Side-chain changes in a nanobody designed against a Youngiibacter DUF1659 domain-containing protein

Target, the DUF1659 domain-containing protein from Youngiibacter: MAVSVNKETTALLITYIKEVVNGKTTYESRRFRNFKTAALPEDIHEIAAKISSLGEQATFSYKLEDVSSLAAV

Starting nanobody (the binder), numbered sequentially along the chain: QVQLVESGGRLVQTGGSLRLSCAASGDTISTYVMGWFRQAPGKEREFVAAISSRRGTAFYADSVAGRFTISRDNAKNTVALQMNSLKPEDTAIYYCAALLTGGSGNPGAYWGQGTQVTVSS

All structures and outcomes reported here were predicted computationally, and none was measured in the laboratory.

Design 1. In the starting binder, which served as the first baseline, Arg55 (CDR2) was changed to Lys and Leu99 (CDR3) to Asn. Arg55 had rested on the target's Leu40 and formed a salt bridge with Asp43, while Leu99 had lain against the target's Lys50 and Leu54. Under these changes, the interface was predicted to become much weaker. No reliable binding arrangement emerged. Lysine keeps the charge but lacks arginine's broad hydrogen-bonding group, and asparagine is poorly suited to nonpolar packing, so either could have been responsible.

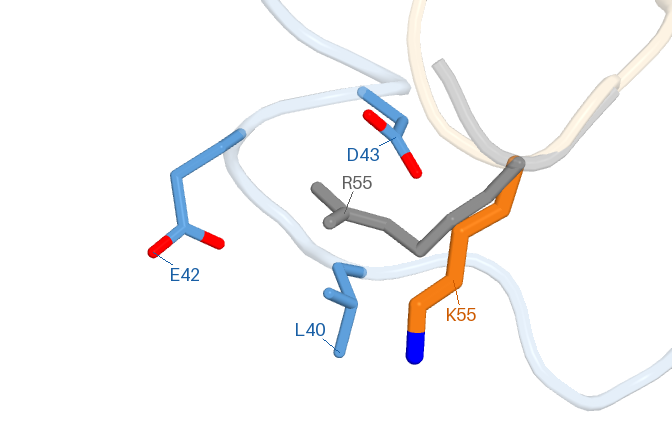
The binder's Arg55 to Lys change beside target Leu40, Glu42 and Asp43, with the old side chain in gray, the new one in orange and target residues in blue. The close-ups each come from a single predicted structure, whose polar contacts are dashed; a bond that most other predictions lack is treated as absent in the text.

Design 2. Arg55 to Lys was paired with Ala109 to Phe in CDR3, where the alanine had only grazed the target's Leu54. This form was predicted to perform far worse than the baseline. Again, the binder could not be placed with confidence. Suspicion fell on Lys55, common to both designs, but it was not tested alone, and the bulky phenylalanine may also have interfered.

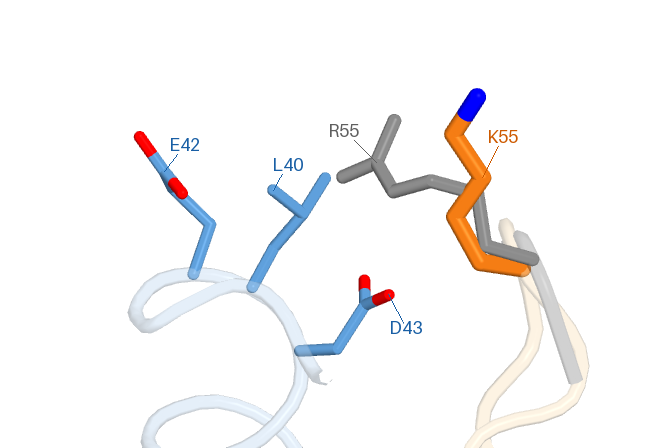
Arg55 to Lys in the binder, with target Leu40, Glu42 and Asp43.

Design 3. Ala50 to Leu and Phe59 to Leu were introduced together in CDR2. Ala50 had made marginal contact with the target's Ile47, and Phe59 had sat among target Leu12, Phe32, Arg33, Asn34, Ile44 and Ile47. The prediction was a better binder, and both changes entered the baseline. Leu50 reached the target's Ile51, which the binder's Phe47 no longer contacted, and Leu59 lay against target Phe32, Asn34, Phe35 and Ile47. Enlarging one side chain while shrinking the other may have fitted this largely hydrophobic surface more evenly, although their contributions could not be separated.

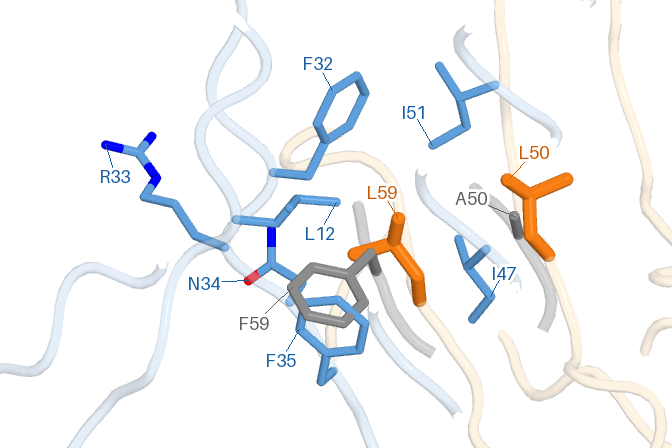
Phe59 to Leu and Ala50 to Leu in the binder, with target Leu12, Phe32, Arg33, Asn34, Phe35, Ile47 and Ile51.

Design 4. In CDR2, Gly56 was changed to Ser and Leu59 to Tyr. Gly56 had no persistent target contact, whereas Leu59 had touched the target's Phe32, Asn34, Phe35 and Ile47. With these changes, the modelled interface became much weaker. Ser56 remained away from the target, and Tyr59 kept the leucine's partners while adding a hydrogen bond to the backbone of target Arg33. However, the binder's framework residues Phe47 and Ala65 lost contact with target Phe32 and Asn34, respectively, suggesting that the larger ring displaced its neighbors.

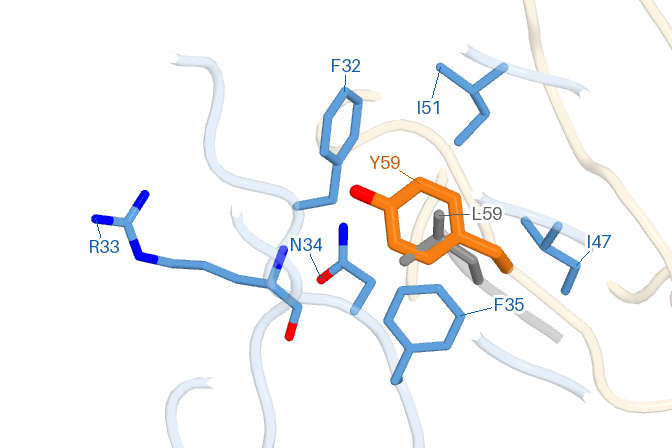
Leu59 to Tyr in the binder, with target Phe32, Arg33, Asn34, Phe35, Ile47 and Ile51.

Design 5. Thr57 to Ile (CDR2) was combined with Leu100 to Gly (CDR3). Thr57 had contacted the target's Phe35, Ala39 and Asp43, hydrogen-bonding to the last, and Leu100 had brushed the target's Lys50 and Ser53. This form was expected to perform worse than the baseline. Ile57 lay against target Thr37, Ala39 and Asp43, and the Gly100 backbone bonded to target Lys50. The binder's Ser52 and the Arg55 backbone gained hydrogen bonds to Asp43, but these may not have compensated for the missing threonine hydroxyl or a more flexible CDR3.

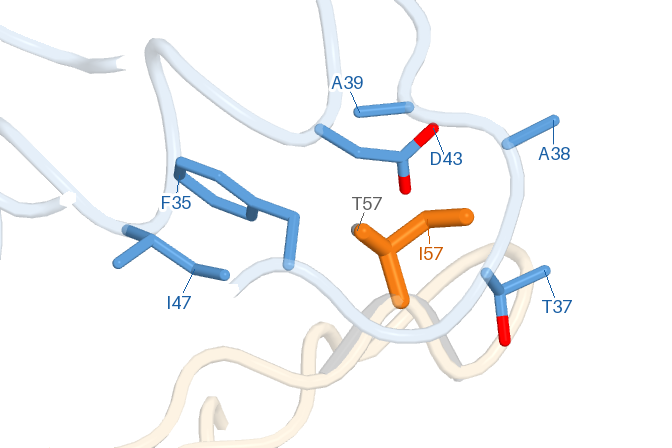
Thr57 to Ile in the binder, with target Phe35, Thr37, Ala38, Ala39, Asp43 and Ile47.

Design 6. Arg55 was changed to Thr and Ala109 to Leu. In this baseline, Arg55 had lain against the target's Leu40 and Asp43 and formed salt bridges with Glu42 and Asp43, while Ala109 had skimmed target Leu54. The result was a worse predicted binder. Thr55 hydrogen-bonded to Asp43, the binder's Arg54 took up a salt bridge to the same residue, and Leu109 settled against target Leu54. The short, neutral threonine no longer reached Leu40 or Glu42, which plausibly outweighed these gains, though Leu109 may have shared the cost.

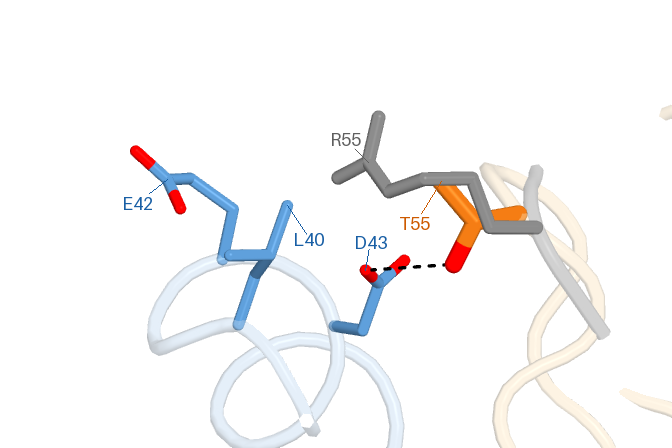
Arg55 to Thr in the binder, with target Leu40, Glu42 and Asp43.

Design 7. The binder's Leu99, which had rested on the target's Lys50 and Leu54, was changed to Tyr. Under this single change, the interface was predicted to become much weaker. Tyr99 touched the same target residues, so the contacts did not explain the result. A rigid ring with a polar tip may simply have fitted the helix surface less well than leucine.

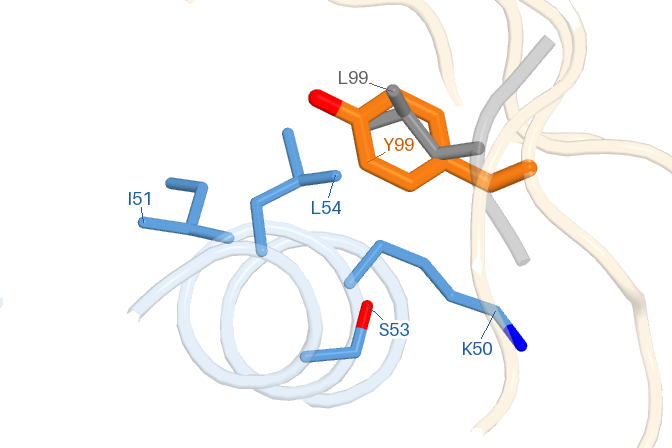
Leu99 to Tyr in the binder, with target Lys50, Ile51, Ser53 and Leu54.

Design 8. Leu59 to Tyr was made alone, replacing the leucine that contacted the target's Phe32, Asn34, Phe35 and Ile47. Against the target, the Tyr59 form was computed to perform far worse than the baseline. The ring additionally reached target Ile51, but the binder's Phe47 and Ala65 lost the same contacts as in design 4, and its Thr57 left target Ala39. Tyrosine was thus sufficient for a large predicted loss without Ser56, probably through crowding.

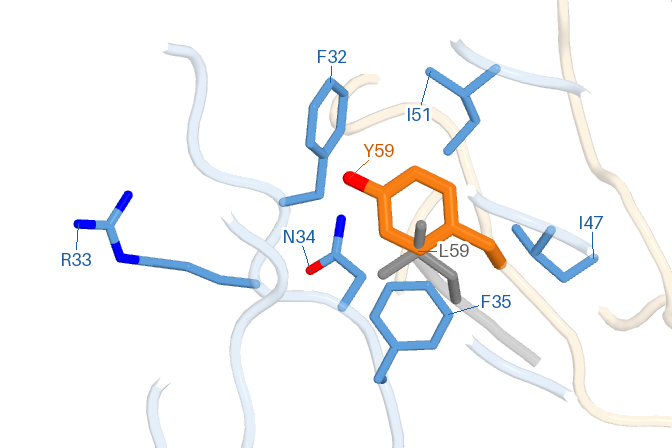
Leu59 to Tyr in the binder, with target Phe32, Arg33, Asn34, Phe35, Ile47 and Ile51.

Design 9. Val33 to Leu (CDR1) was combined with Ser52 to Gln (CDR2). Val33 had lain against the target's Glu46 and Lys50, and Ser52 against its Asp43 and Ile47. The model gave a much worse binder. Leu33 exchanged Glu46 for Ile47, and Gln52 hydrogen-bonded to Asp43 and Glu46, while the binder's Ser53 lost its hydrogen bonds to Glu46. One or both of the longer side chains may have disturbed the close approach to the target helix.

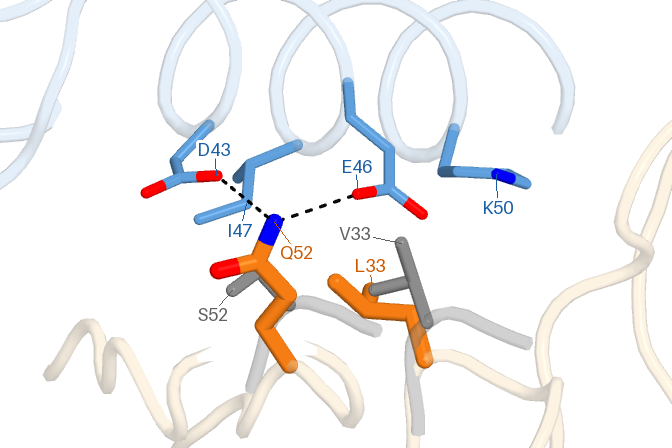
Ser52 to Gln and Val33 to Leu in the binder, with target Asp43, Glu46, Ile47 and Lys50.

Design 10. The binder's Ala109, in light contact with the target's Leu54, was changed to Gly. The predicted interface became neither stronger nor weaker, and the change was not carried forward. Gly109 made no lasting target contact, while the backbone of the binder's Leu100 gained a hydrogen bond to target Ser53. The alanine methyl group appeared to contribute little.

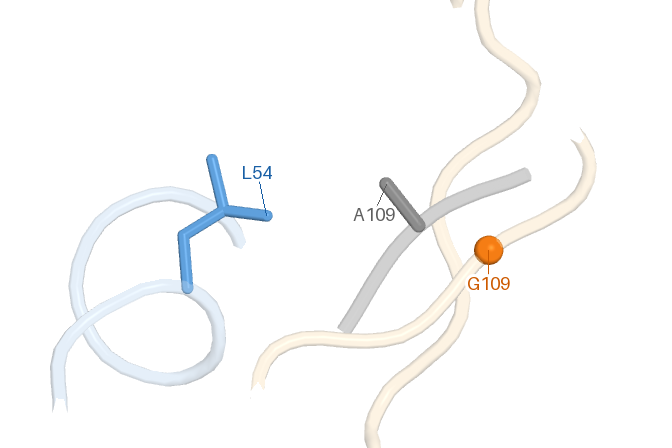
Ala109 to Gly in the binder, with target Leu54.

Design 11. The binder's Leu50, which had packed against the target's Ile51, was changed to Lys. This form was predicted to perform far worse than the baseline. No dependable model of the complex was obtained. The likely cause was the cost of burying a charge against a hydrophobic part of the helix.

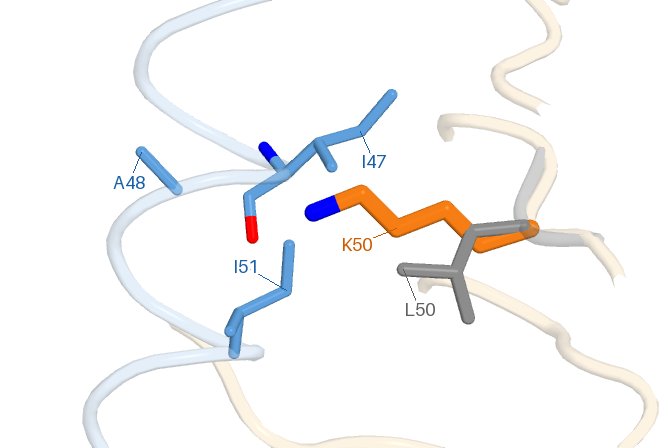
Leu50 to Lys in the binder, overlaid on the baseline's pose, with target Ile47, Ala48 and Ile51.

Design 12. Ala58 in CDR2 was changed to Trp. The alanine had only lightly touched the target's loop residues Asn34, Phe35 and Lys36. The prediction was a better binder, and Trp58 joined Leu50 and Leu59 in the baseline. Trp58 packed along the same stretch of loop, and its backbone hydrogen-bonded to that of target Lys36. The broad indole ring probably covered surface that alanine had left open, outweighing small losses nearby, including the contact between the binder's Leu59 and target Ile47.

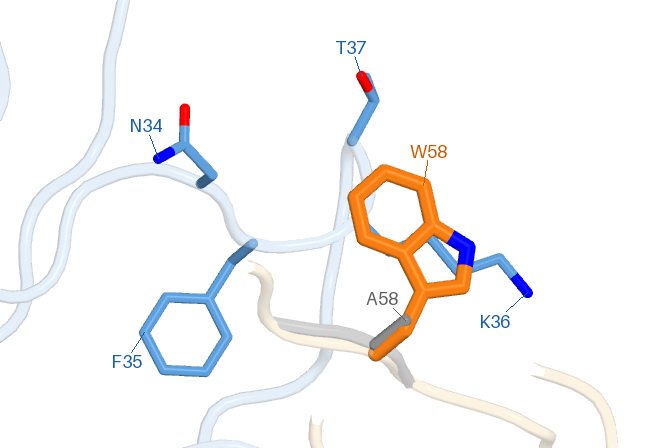
Ala58 to Trp in the binder, with target Asn34, Phe35, Lys36 and Thr37.

Design 13. Leu50 was changed to Phe and Gly56 to Arg. Leu50 had contacted the target's Ile51, and Gly56 had just reached its Lys36. Under these changes, the interface was expected to weaken. Phe50 touched both Ile47 and Ile51 of the target, and Arg56 formed a backbone hydrogen bond to Lys36 and a salt bridge with Asp43. Meanwhile, the binder's Arg55 lost Leu40 and its own salt bridge, and Trp58 lost its packing on target Asn34. The new arginine seemed to displace an existing interaction, although an effect of Phe50 could not be excluded.

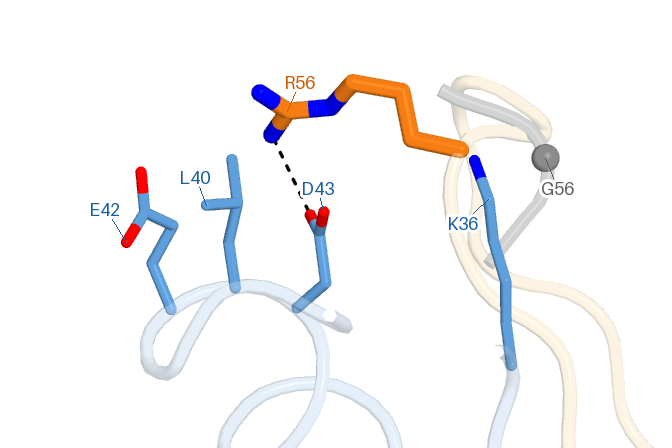
Gly56 to Arg in the binder, with target Lys36, Leu40, Glu42 and Asp43.

Design 14. Ser52 and Leu100 were both changed to Asn. Ser52 had rested on the target's Asp43 and Ile47, and Leu100 had grazed its Lys50 and Ser53. This form was predicted to perform on a par with the baseline, and neither change was kept. Asn52 hydrogen-bonded to target Asp43 and Glu46 while retaining Ile47, and the Asn100 backbone bonded to target Ser53. In exchange, the binder's Ser53 and Thr101 lost their hydrogen bonds to target Glu46 and Lys50, respectively. Gains and losses apparently cancelled.

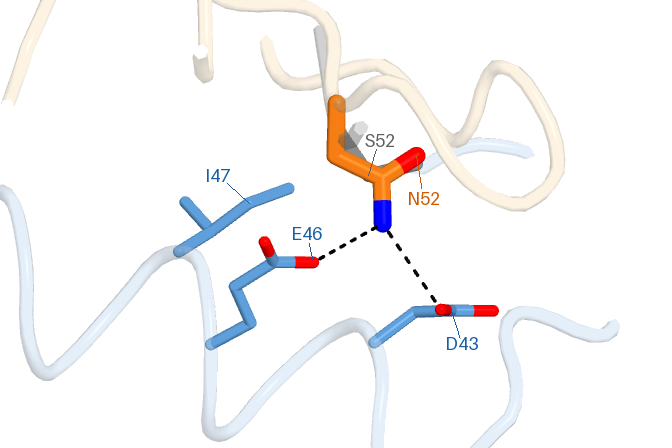
Ser52 to Asn in the binder, with target Asp43, Glu46 and Ile47.

Design 15. The binder's Thr57, which had touched the target's Ala39 and hydrogen-bonded to Asp43, was changed to Tyr. The computed outcome was a much worse binder. The model settled on no trustworthy orientation. Tyrosine carries its hydroxyl much farther from the backbone, and its ring was probably too large for the site. Together with design 5, this suggested a preference for a small polar residue.

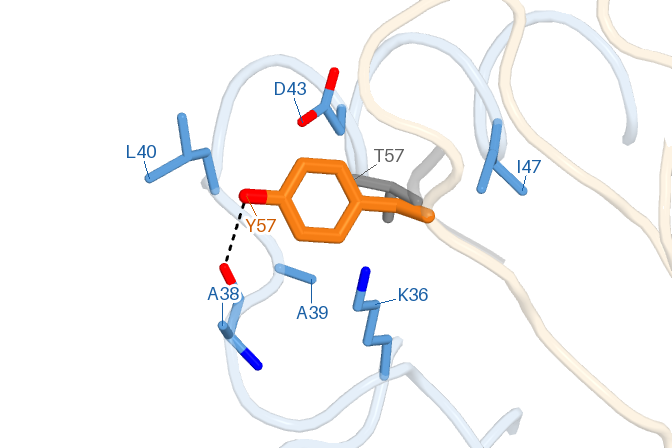
Thr57 to Tyr in the binder, with target Lys36, Ala38, Ala39, Leu40, Asp43 and Ile47.

Design 16. The binder's Leu59, by then in contact with the target's Phe32, Asn34 and Phe35, was changed to Trp. With this change, the modelled interface became much weaker. Trp59 reached target Ile47 and Ile51 and hydrogen-bonded to the Arg33 backbone, but left Asn34. As with Tyr59, the binder's Phe47 lost contact with target Phe32, again suggesting that a ring larger than the original phenylalanine crowded this site.

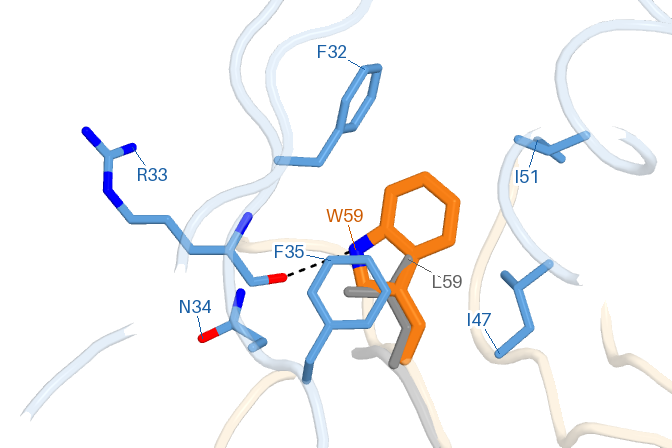
Leu59 to Trp in the binder, with target Phe32, Arg33, Asn34, Phe35, Ile47 and Ile51.

Design 17. Arg55 to Val was combined with Trp58 to Lys. Arg55 had contacted the target's Leu40, paired with Asp43 and bonded through its backbone to Lys36, while Trp58 had covered target Asn34, Phe35 and Lys36. This form was predicted to perform worse than the baseline. Val55 made only slight contact with Asp43, as did Lys58 with Asn34 and Phe35, and the binder's Tyr60 lost its main-chain pairing with Asn34. A salt bridge from the binder's Arg54 to Asp43 appeared, but seemingly did not offset the reduced packing at both positions.

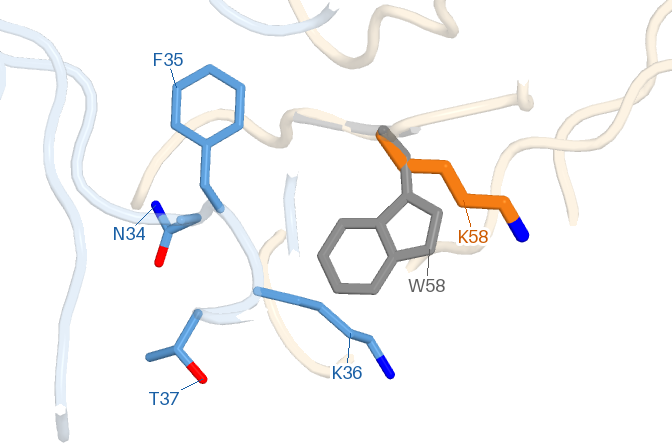
Trp58 to Lys in the binder, with target Asn34, Phe35, Lys36 and Thr37.

The best design overall was design 12, carrying Ala50 to Leu, Ala58 to Trp and Phe59 to Leu. It was predicted to bind far better than the starting nanobody, with moderate confidence in the modelled interface.

Final sequence: QVQLVESGGRLVQTGGSLRLSCAASGDTISTYVMGWFRQAPGKEREFVALISSRRGTWLYADSVAGRFTISRDNAKNTVALQMNSLKPEDTAIYYCAALLTGGSGNPGAYWGQGTQVTVSS

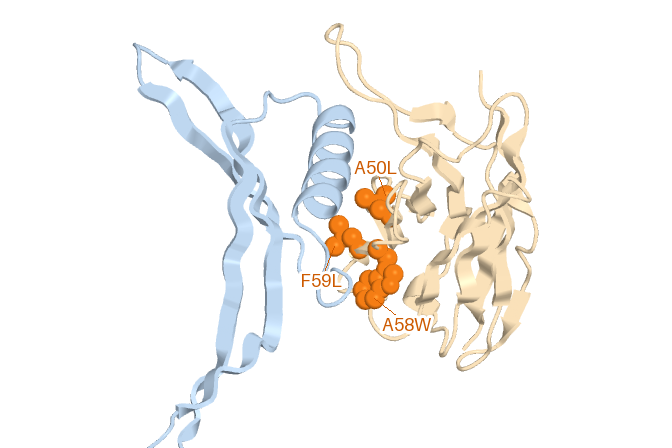
The whole final complex, with the target in pale blue, the binder in pale orange and side chains that differ from the start as orange spheres.

The predictions favored an interface carried mainly by CDR2. On the hydrophobic surface formed by the target's Phe32, Phe35 and Ile51, they favored medium-sized aliphatic side chains, the binder's Leu50 and Leu59. Beside these, the target's Asn34 to Lys36 loop accommodated a large aromatic residue at binder position 58 and paired with the backbones of Trp58 and Tyr60. The target's acidic Asp43 and Glu46 were best met by the binder's long, positive Arg55 and small, polar Ser53 and Thr57. Farther along the helix, the binder's Leu99 suited target Lys50 and Leu54. The binder's Val33, Phe37, Phe47, Asp62 and Thr101 supplied supporting contacts, although none was varied alone.

The predictions disfavored lysine at binder position 50, tyrosine at 57 or 99, and tyrosine or tryptophan at 59. Every design that replaced Arg55 also fared worse, though each carried a second change. Overall, the models favored covering unused target surface while preserving existing contacts, since new hydrogen bonds or salt bridges that displaced those of neighboring residues brought no predicted gain.